The starting design is a 91-residue minibinder that lays two helices across a helical face of its target, an HPt domain-containing protein from Polaribacter reichenbachii.

Target sequence: MCRGNKESILKMVEVFIDQIPKFINELNTAFSDNDLLKIKNEVHKIKPTVHFFGAFKLKEQLLVIDGKTVNELGEIDLKHIIKNINFYASEVINELKTDYKIN

Starting binder: EEEEEEEEEEELVALFKRFFREYVREYVKDGTEEEVVIYISYFKDFAEKLLKNNVSEETYEETLRELEEEAKKEAEENGFSGSFISFIFSQ

The predicted pose of the binder on its target:
């Protein structure tokens, strides 16, 4: 039945919504510590989940980081990219909560 | 009623298996040993939060066993050592 499909998707969405703030906290901490390897690892870890849920604006920012070596990350405007990731992660949460009527 | 609950469990398991197969296996394919450990840990954590309270314990254990066997096979095909594979999937 249609109810069963919606409930399964909702349960997946709820887990994803709980993961996003944890990722953001780890990312911001790593940026504050200038830990470029940890930034790359955190981005690499969350990327498939972001893709699965169709968060394409957030994914585009993640790909900028994921496509670079640690040395190359030191040469780009990482602060701006991290700021974009924070912004789009917040938008993803709000959109999913709205779309699935989550408070 | 019992049939609806089984159908809901089957749908949730199928959705999670699709998530696992489409994305986690790719990262096993292209990842370093350290990255694979991180992905397997993340996958198990996601599965626990999603499945443990939403499907029967038997279904949860069967699903994890099936997907771990698939991940082991993928790791073997991509050249990871047998000792590494035995270590990460025995935990």
């Amino acid at each position: 039945m249609c109810r069963g499909n919606k409930e399964s998707i909702l349960k997946m969405v709820e887990v994803f919504i709980d993961q996003i703030p944890k990722f953001i906290n780890e990312l911001n901490t790593a940026f504050s510590d200038n830990d470029l390897l940890k930034i790359k690892n955190e981005v690499h870890k969350i990327k498939p989940t972001v893709h699965f849920f169709g968060a394409f604006k957030l994914k585009e920012q993640l790909l900028v980081i994921d496509g670079k070596t640690v040395n190359e990350l030191g040469e780009i405007d990482l602060k701006h990219i991290i700021k974009n990731i924070n912004f789009y992660a917040s938008e993803v949460i709000n959109e999913l909560k709205t779309d699935y009527k989550i408070n | 009623e019992e049939e609806e609950e089984e159908e809901e469990e089957e749908e949730l398991v199928a959705l999670f298996k699709r998530f696992f197969r489409e994305y986690v296996r790719e990262y096993v394919k292209d990842g370093t040993e350290e990255e694979v450990v991180i992905y397997i840990s993340y996958f198990k954590d996601f599965a626990e939060k999603l499945l443990k309270n939403n499907v029967s314990e038997e279904t949860y254990e069967e699903t994890l066993r099936e997907l771990e066997e698939e991940a082991k096979k993928e790791a073997e095909e991509n050249g990871f050592s047998g000792s590494f594979i035995s270590f990460i999937f025995s935990q």

All structures and binding effects described here are computed, not measured, and may be mistaken.

In the binder's first helix, L12, L15 and F19 cover a largely nonpolar patch around target S8, I9, M12 and F52, while Y23 and Y27 reach target P48. The second helix sets E35, I38, Y39 and Y42 along target H44 and K45, then brings F46 and L50 to target M12 and V15. Each variant is made from the baseline, meaning the best design so far, and compared with it.

What does D45→I do in the binder's second helix? It is predicted to destabilize the complex greatly and is dropped. The aspartate only grazes target Q19, and isoleucine finds no lasting partner. Elsewhere, binder Y27 and Y42 lose their hydrogen bonds to target K47 and T49. A greasy side chain may be poorly suited to this polar edge.

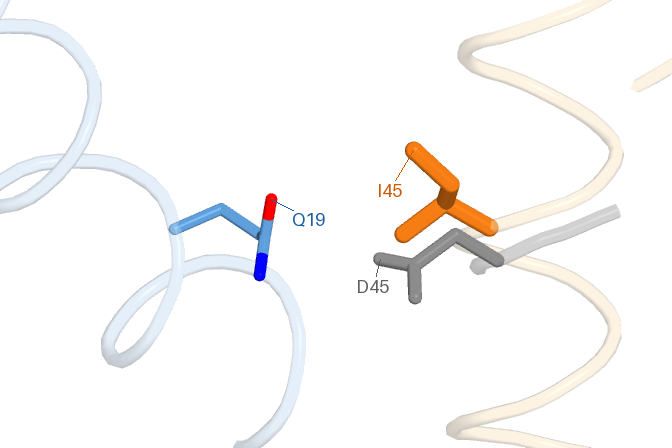
D45→I near target Q19, with the old side chain in gray, the new one in orange and the target in blue. Each close-up shows one of several predicted models, with close polar atoms joined by dashes; the discussion ignores those that don't recur across predictions.

How does Y27→F fare in the first helix? It scores above the baseline and is carried forward. Tyrosine lies against target H44, K47 and P48 and hydrogen-bonds to K47. Phenylalanine, lacking the hydroxyl, holds none of these contacts steadily, although binder F46 gains one with target F53. The contacts do not readily explain the improvement.

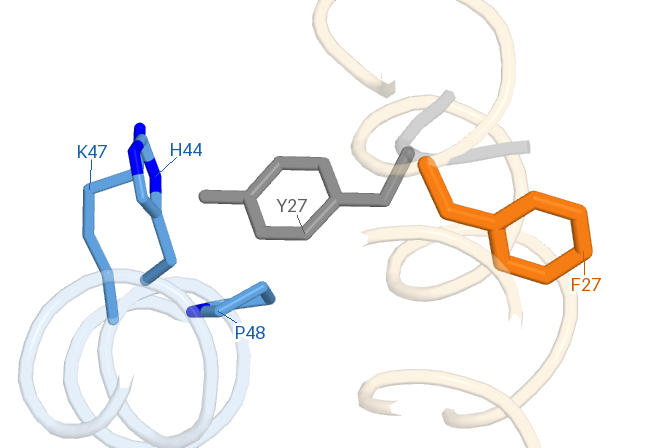
Y27→F beside target H44, K47 and P48.

What follows from Y23→T + E35→Q + F43→L, spread over both helices? The trio is predicted to stabilize the complex and joins the baseline. Threonine stays against target P48 but gives up tyrosine's hydrogen bond to the target K45 backbone. Glutamine hydrogen-bonds to target N41 instead of H44, and position 43 has no lasting target contact either way. Binder F27 now meets target K45 and P48, perhaps using room left by the smaller T23, but no single replacement can be credited.

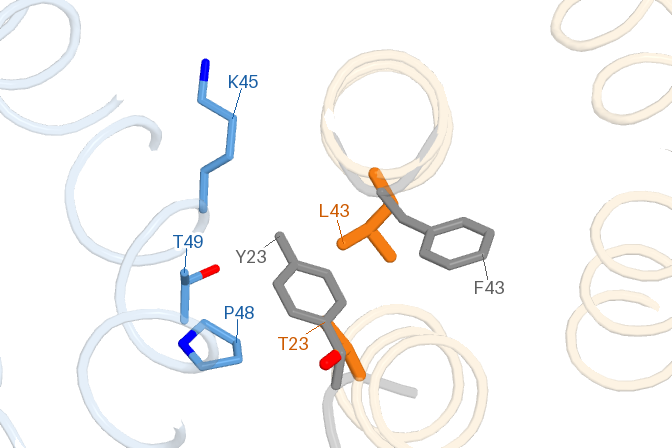
Y23→T and F43→L with target K45, P48 and T49.

What about L12→H + L15→S + N54→Q, in the first helix and a loop? This variant scores far below the baseline and is discarded. The leucines together cover target S8, I9, K11, M12 and F52, and binder N54 touches target K11. The variant cannot be placed reliably, so its contacts are unknown, though losing so much nonpolar surface is a plausible cause.

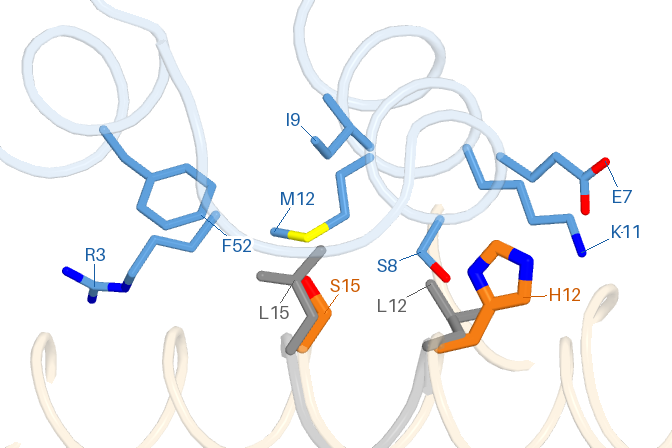
L12→H and L15→S, laid onto the earlier design's pose, near target S8, I9, K11, M12 and F52.

How does the complex respond to E26→S + D45→N + L50→V, across both helices? The variant scores about level with the baseline, which stays. Position 26 shifts its faint contact from target P48 to H44, and N45 drifts from target Q19. Valine loses leucine's reach to target K11 but retains M12 and V15, suggesting that these nonpolar partners matter more.

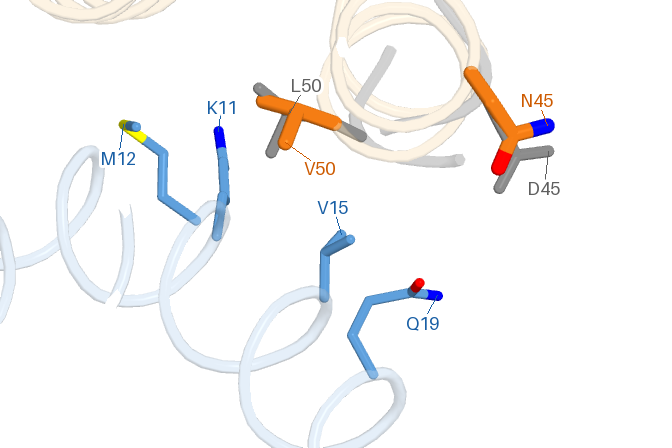
L50→V and D45→N with target K11, M12, V15 and Q19.

What happens with N54→Y in the loop after the second helix? It is predicted to destabilize the complex and is not kept. Either side chain rests against target K11, so the ring brings no new partner. Distant contacts shift, with binder F27 leaving target K45 and binder Y39 leaving target H44, but no local cause is evident.

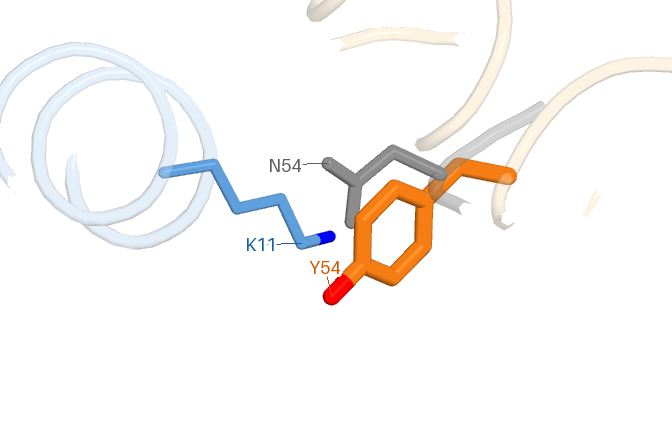
N54→Y next to target K11.

Does L15→Q, in the first helix, change anything? Predicted stability is about the same, and leucine stays. Of leucine's partners, target S8, I9, M12 and F52, glutamine keeps only I9, while binder Y42 regains its hydrogen bond to target T49. That bond may offset the lost coverage, or this position may simply tolerate a long, neutral polar side chain.

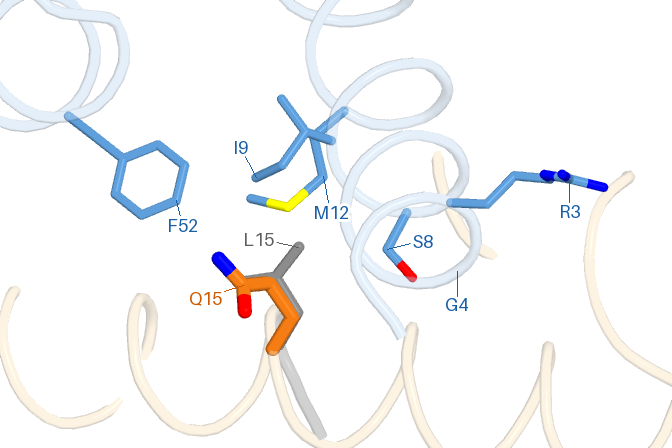
L15→Q among target S8, I9, M12 and F52.

What comes of D30→E, in the loop between the helices? It scores below the baseline and is set aside. Aspartate sits against target H44, whereas glutamate only skims target K47, and binder Q35 loses its hydrogen bond to target N41. Since the charge is unchanged, the extra length probably fits this turn less well.

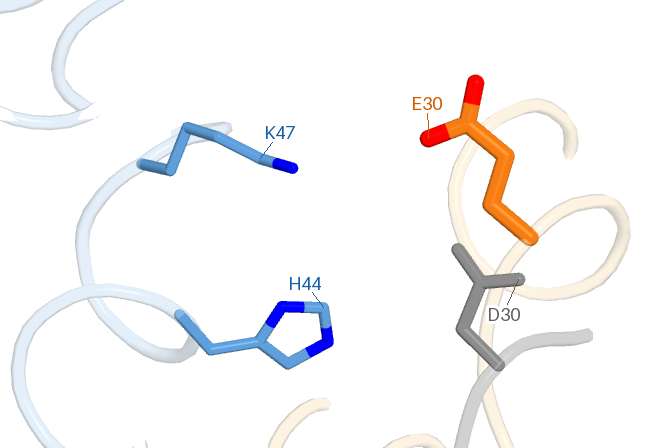
D30→E with target H44 and K47.

And Y39→T, in the second helix? It scores roughly even with the baseline, so tyrosine remains. The ring lies along target H44 and K45, while threonine hydrogen-bonds to H44 instead. Although binder Q35 loses its bond to target N41, a small polar contact apparently can stand in for the broad aromatic one.

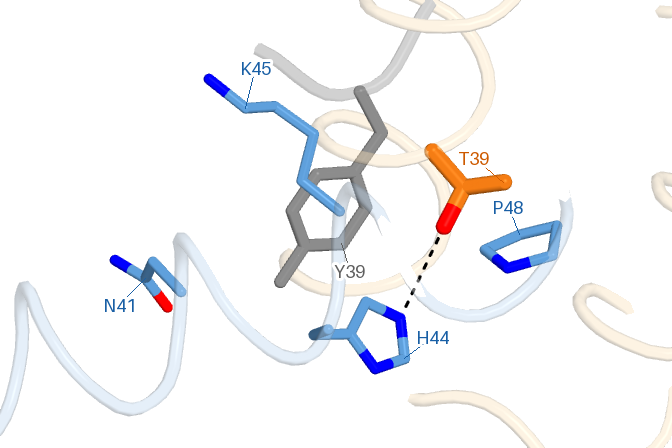
Y39→T near target N41, H44, K45 and P48.

Where does L15→D + F19→S + D30→E, in the first helix and following loop, lead? It is predicted to destabilize the complex severely and is rejected. Aspartate hydrogen-bonds to target S8 and the N5 backbone but abandons I9, M12 and F52. Serine bonds to the target R3 backbone and keeps F52, losing the ring's contacts with M12 and T49. Position 30 lets go of target H44. The new hydrogen bonds seem a poor exchange for nonpolar burial, though D30→E is also unfavorable alone.

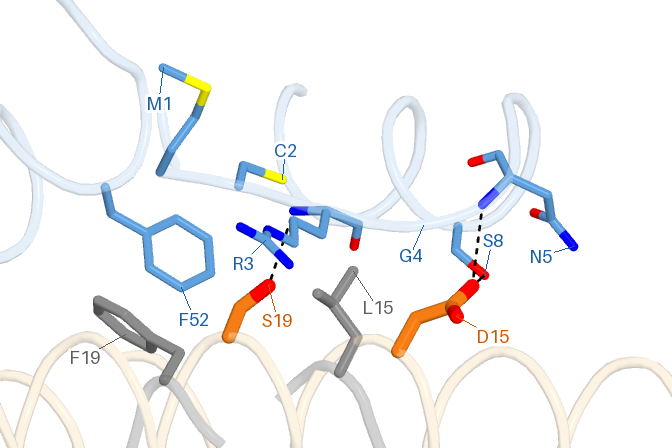
L15→D and F19→S with target R3, G4, N5, S8 and F52.

What is the effect of F16→I + F46→Y, one in each helix? The pair scores far below the baseline and is dropped. Position 16 loses its light touch on target M12. Tyrosine keeps phenylalanine's contacts with target V15 and Q19, adds target F16 and T49, and hydrogen-bonds to the backbone of target M12 and F16. Burying a hydroxyl may cost more than those bonds repay, or isoleucine may disturb the binder's own packing.

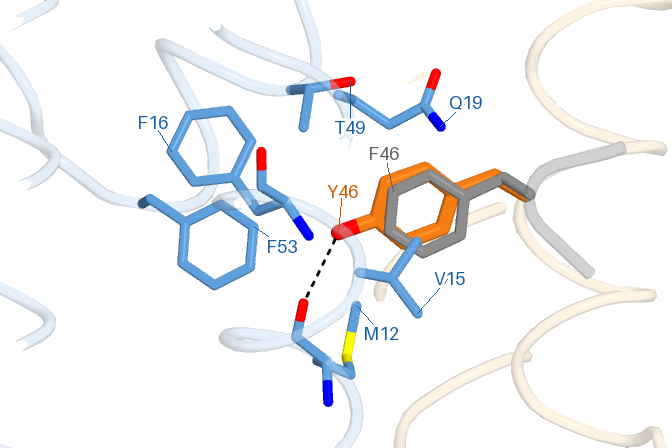
F46→Y among target M12, V15, F16, Q19 and T49.

How does Q35→R play out, early in the second helix? It is predicted to destabilize the complex, so glutamine stays. Arginine trades the hydrogen bond to target N41 for one to H44 and a salt bridge with target D66. It also brings its positive charge close to target K40, and that repulsion may help outweigh the gains.

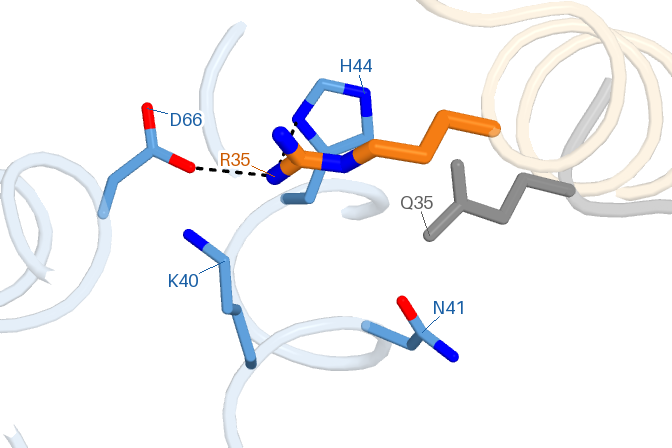
Q35→R with target K40, N41, H44 and D66.

What if the helices carry L15→F + Q35→E? This variant scores below the baseline and is not adopted. Phenylalanine meets the same target residues as leucine, but binder L12 loses its backbone hydrogen bond to target S8 and binder F19 leaves target T49, possibly through crowding. Glutamate turns from target N41 to H44. Either replacement could be responsible.

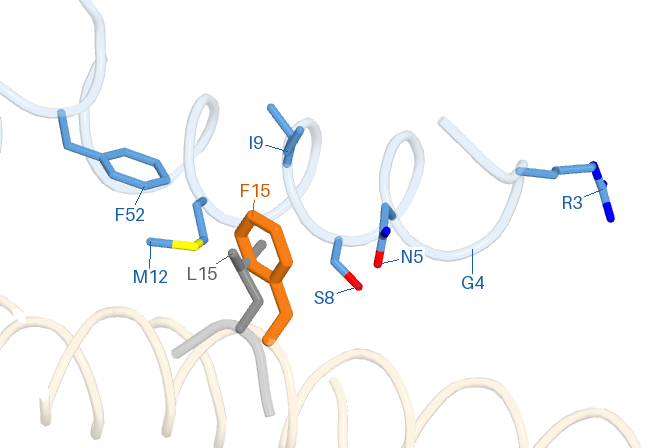
L15→F against target S8, I9, M12 and F52.

How about L15→Q + E26→D + Y42→D, again in both helices? A large destabilization is predicted, and the baseline holds. Glutamine only brushes the patch that leucine covers, and position 26 remains marginal near target P48. Binder D42 keeps tyrosine's contact with target K45 and adds a salt bridge. Because L15→Q alone changes little, suspicion falls on the aspartates, which tend to weaken helices and here also remove a ring.

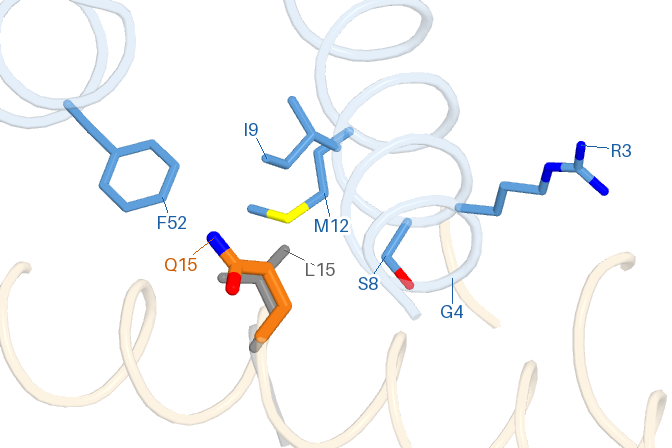
L15→Q beside target S8, I9, M12 and F52.

Does N54→T in the loop make a difference? It scores on a par with the baseline, and asparagine is retained. Both touch target K11, although binder F46 slips away from target Q19. Set beside the tyrosine result, this suggests that a small, neutral side chain suits the site.

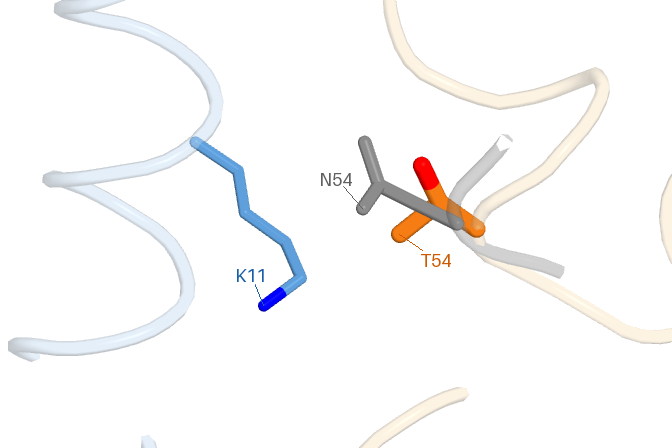
N54→T next to target K11.

What results from E11→P + N54→D, in the first helix and the loop? The pair is predicted to destabilize the complex and is left behind. Aspartate turns the contact with target K11 into a salt bridge, but proline loses glutamate's hydrogen bond to target N5 and merely grazes S8. Proline also lacks the backbone hydrogen that helices rely on, which may add to the cost.

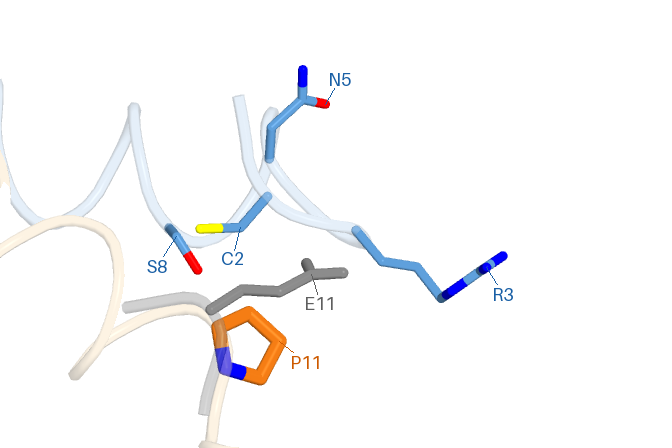
E11→P near target R3, N5 and S8.

How does the first helix take E11→N + F16→W? The variant scores far below the baseline and is discarded. The shorter asparagine loses the hydrogen bond to target N5, retaining only glancing contacts with G4, N5 and S8. Tryptophan loses phenylalanine's slight contact with target M12. Both variants that alter binder F16 fare very poorly, hinting at a structural role, but neither isolates it.

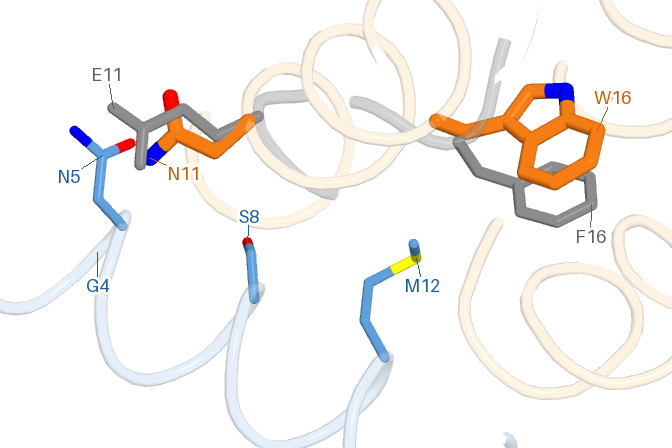
E11→N and F16→W with target G4, N5, S8 and M12.

What does L50→M do in the second helix? It is predicted to destabilize the complex sharply, and leucine stays. Leucine spans target K11, M12 and V15, whereas methionine reaches only M12. The earlier valine variant keeps target V15 and scores level, so a branched side chain bridging M12 and V15 appears to matter more than hydrophobicity alone.

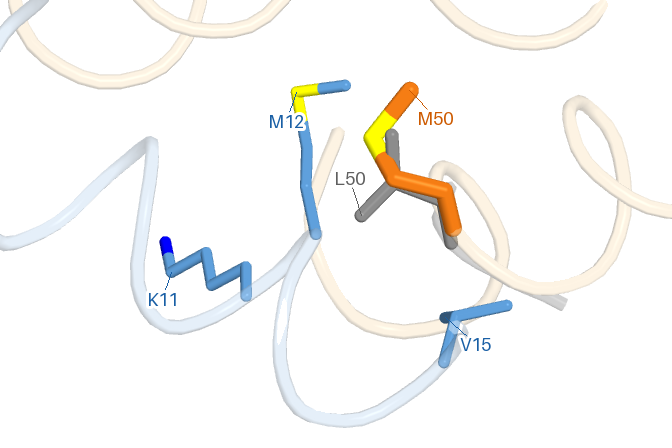
L50→M with target K11, M12 and V15.

And what of L15→M + I38→G, one in each helix? The pair scores above the baseline and replaces it. Methionine preserves leucine's contacts with target S8, I9, M12 and F52, and position 38 stays at the fringe of target K45. Binder Y39 now reaches target N41, and binder Y42 recovers its hydrogen bond to target T49. Methionine's flexibility or the space freed by glycine may let the helices settle, but their effects cannot be separated.

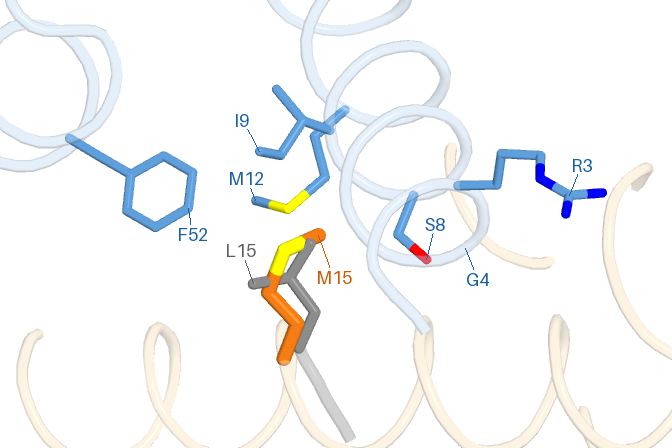
L15→M among target S8, I9, M12 and F52.

That variant is the best overall. It carries L15→M + Y23→T + Y27→F + E35→Q + I38→G + F43→L, scores far above the starting design and has a confidently predicted interface.

Final binder: EEEEEEEEEEELVAMFKRFFRETVREFVKDGTEEQVVGYISYLKDFAEKLLKNNVSEETYEETLRELEEEAKKEAEENGFSGSFISFIFSQ

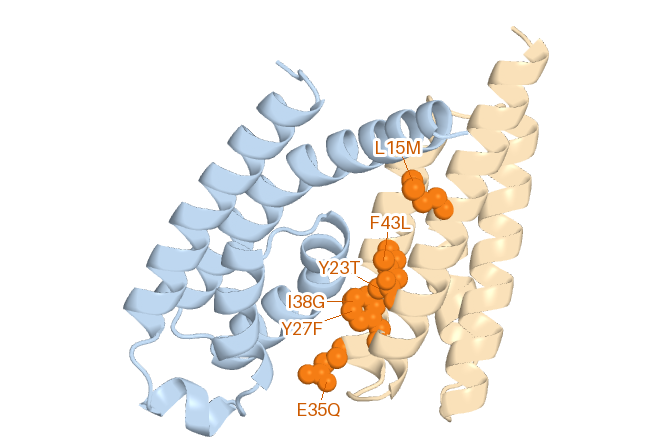
The whole final complex, with the target in pale blue, the binder in pale orange and side chains that differ from the start as orange spheres.

The predictions favor a binder that covers the target's nonpolar patch around I9, M12, V15 and F52. Binder M15, F19, F46 and L50 do this work, flanked by L12 and F16. Position 50 appears to need a branched nonpolar side chain, while position 15 accepts leucine, methionine or even glutamine. The phenylalanines at 16, 19 and 46 seem worth keeping, though they are replaced only in combinations.

Around target H44, K45 and P48, the favored arrangement is a small T23 beside an aromatic F27, a short D30 in the loop, tyrosine at 42, and tyrosine or threonine at 39. Hydrogen bonds link binder E11, Q35 and Y42 to target N5, N41 and T49, respectively. At the edges, the predictions prefer a polar residue at binder position 45 and a small, neutral one at 54. They disfavor stripping several nonpolar side chains from the first helix, and they give no reason to chase salt bridges for their own sake: the variants that introduce one at position 35, 42 or 54 all score below their baseline.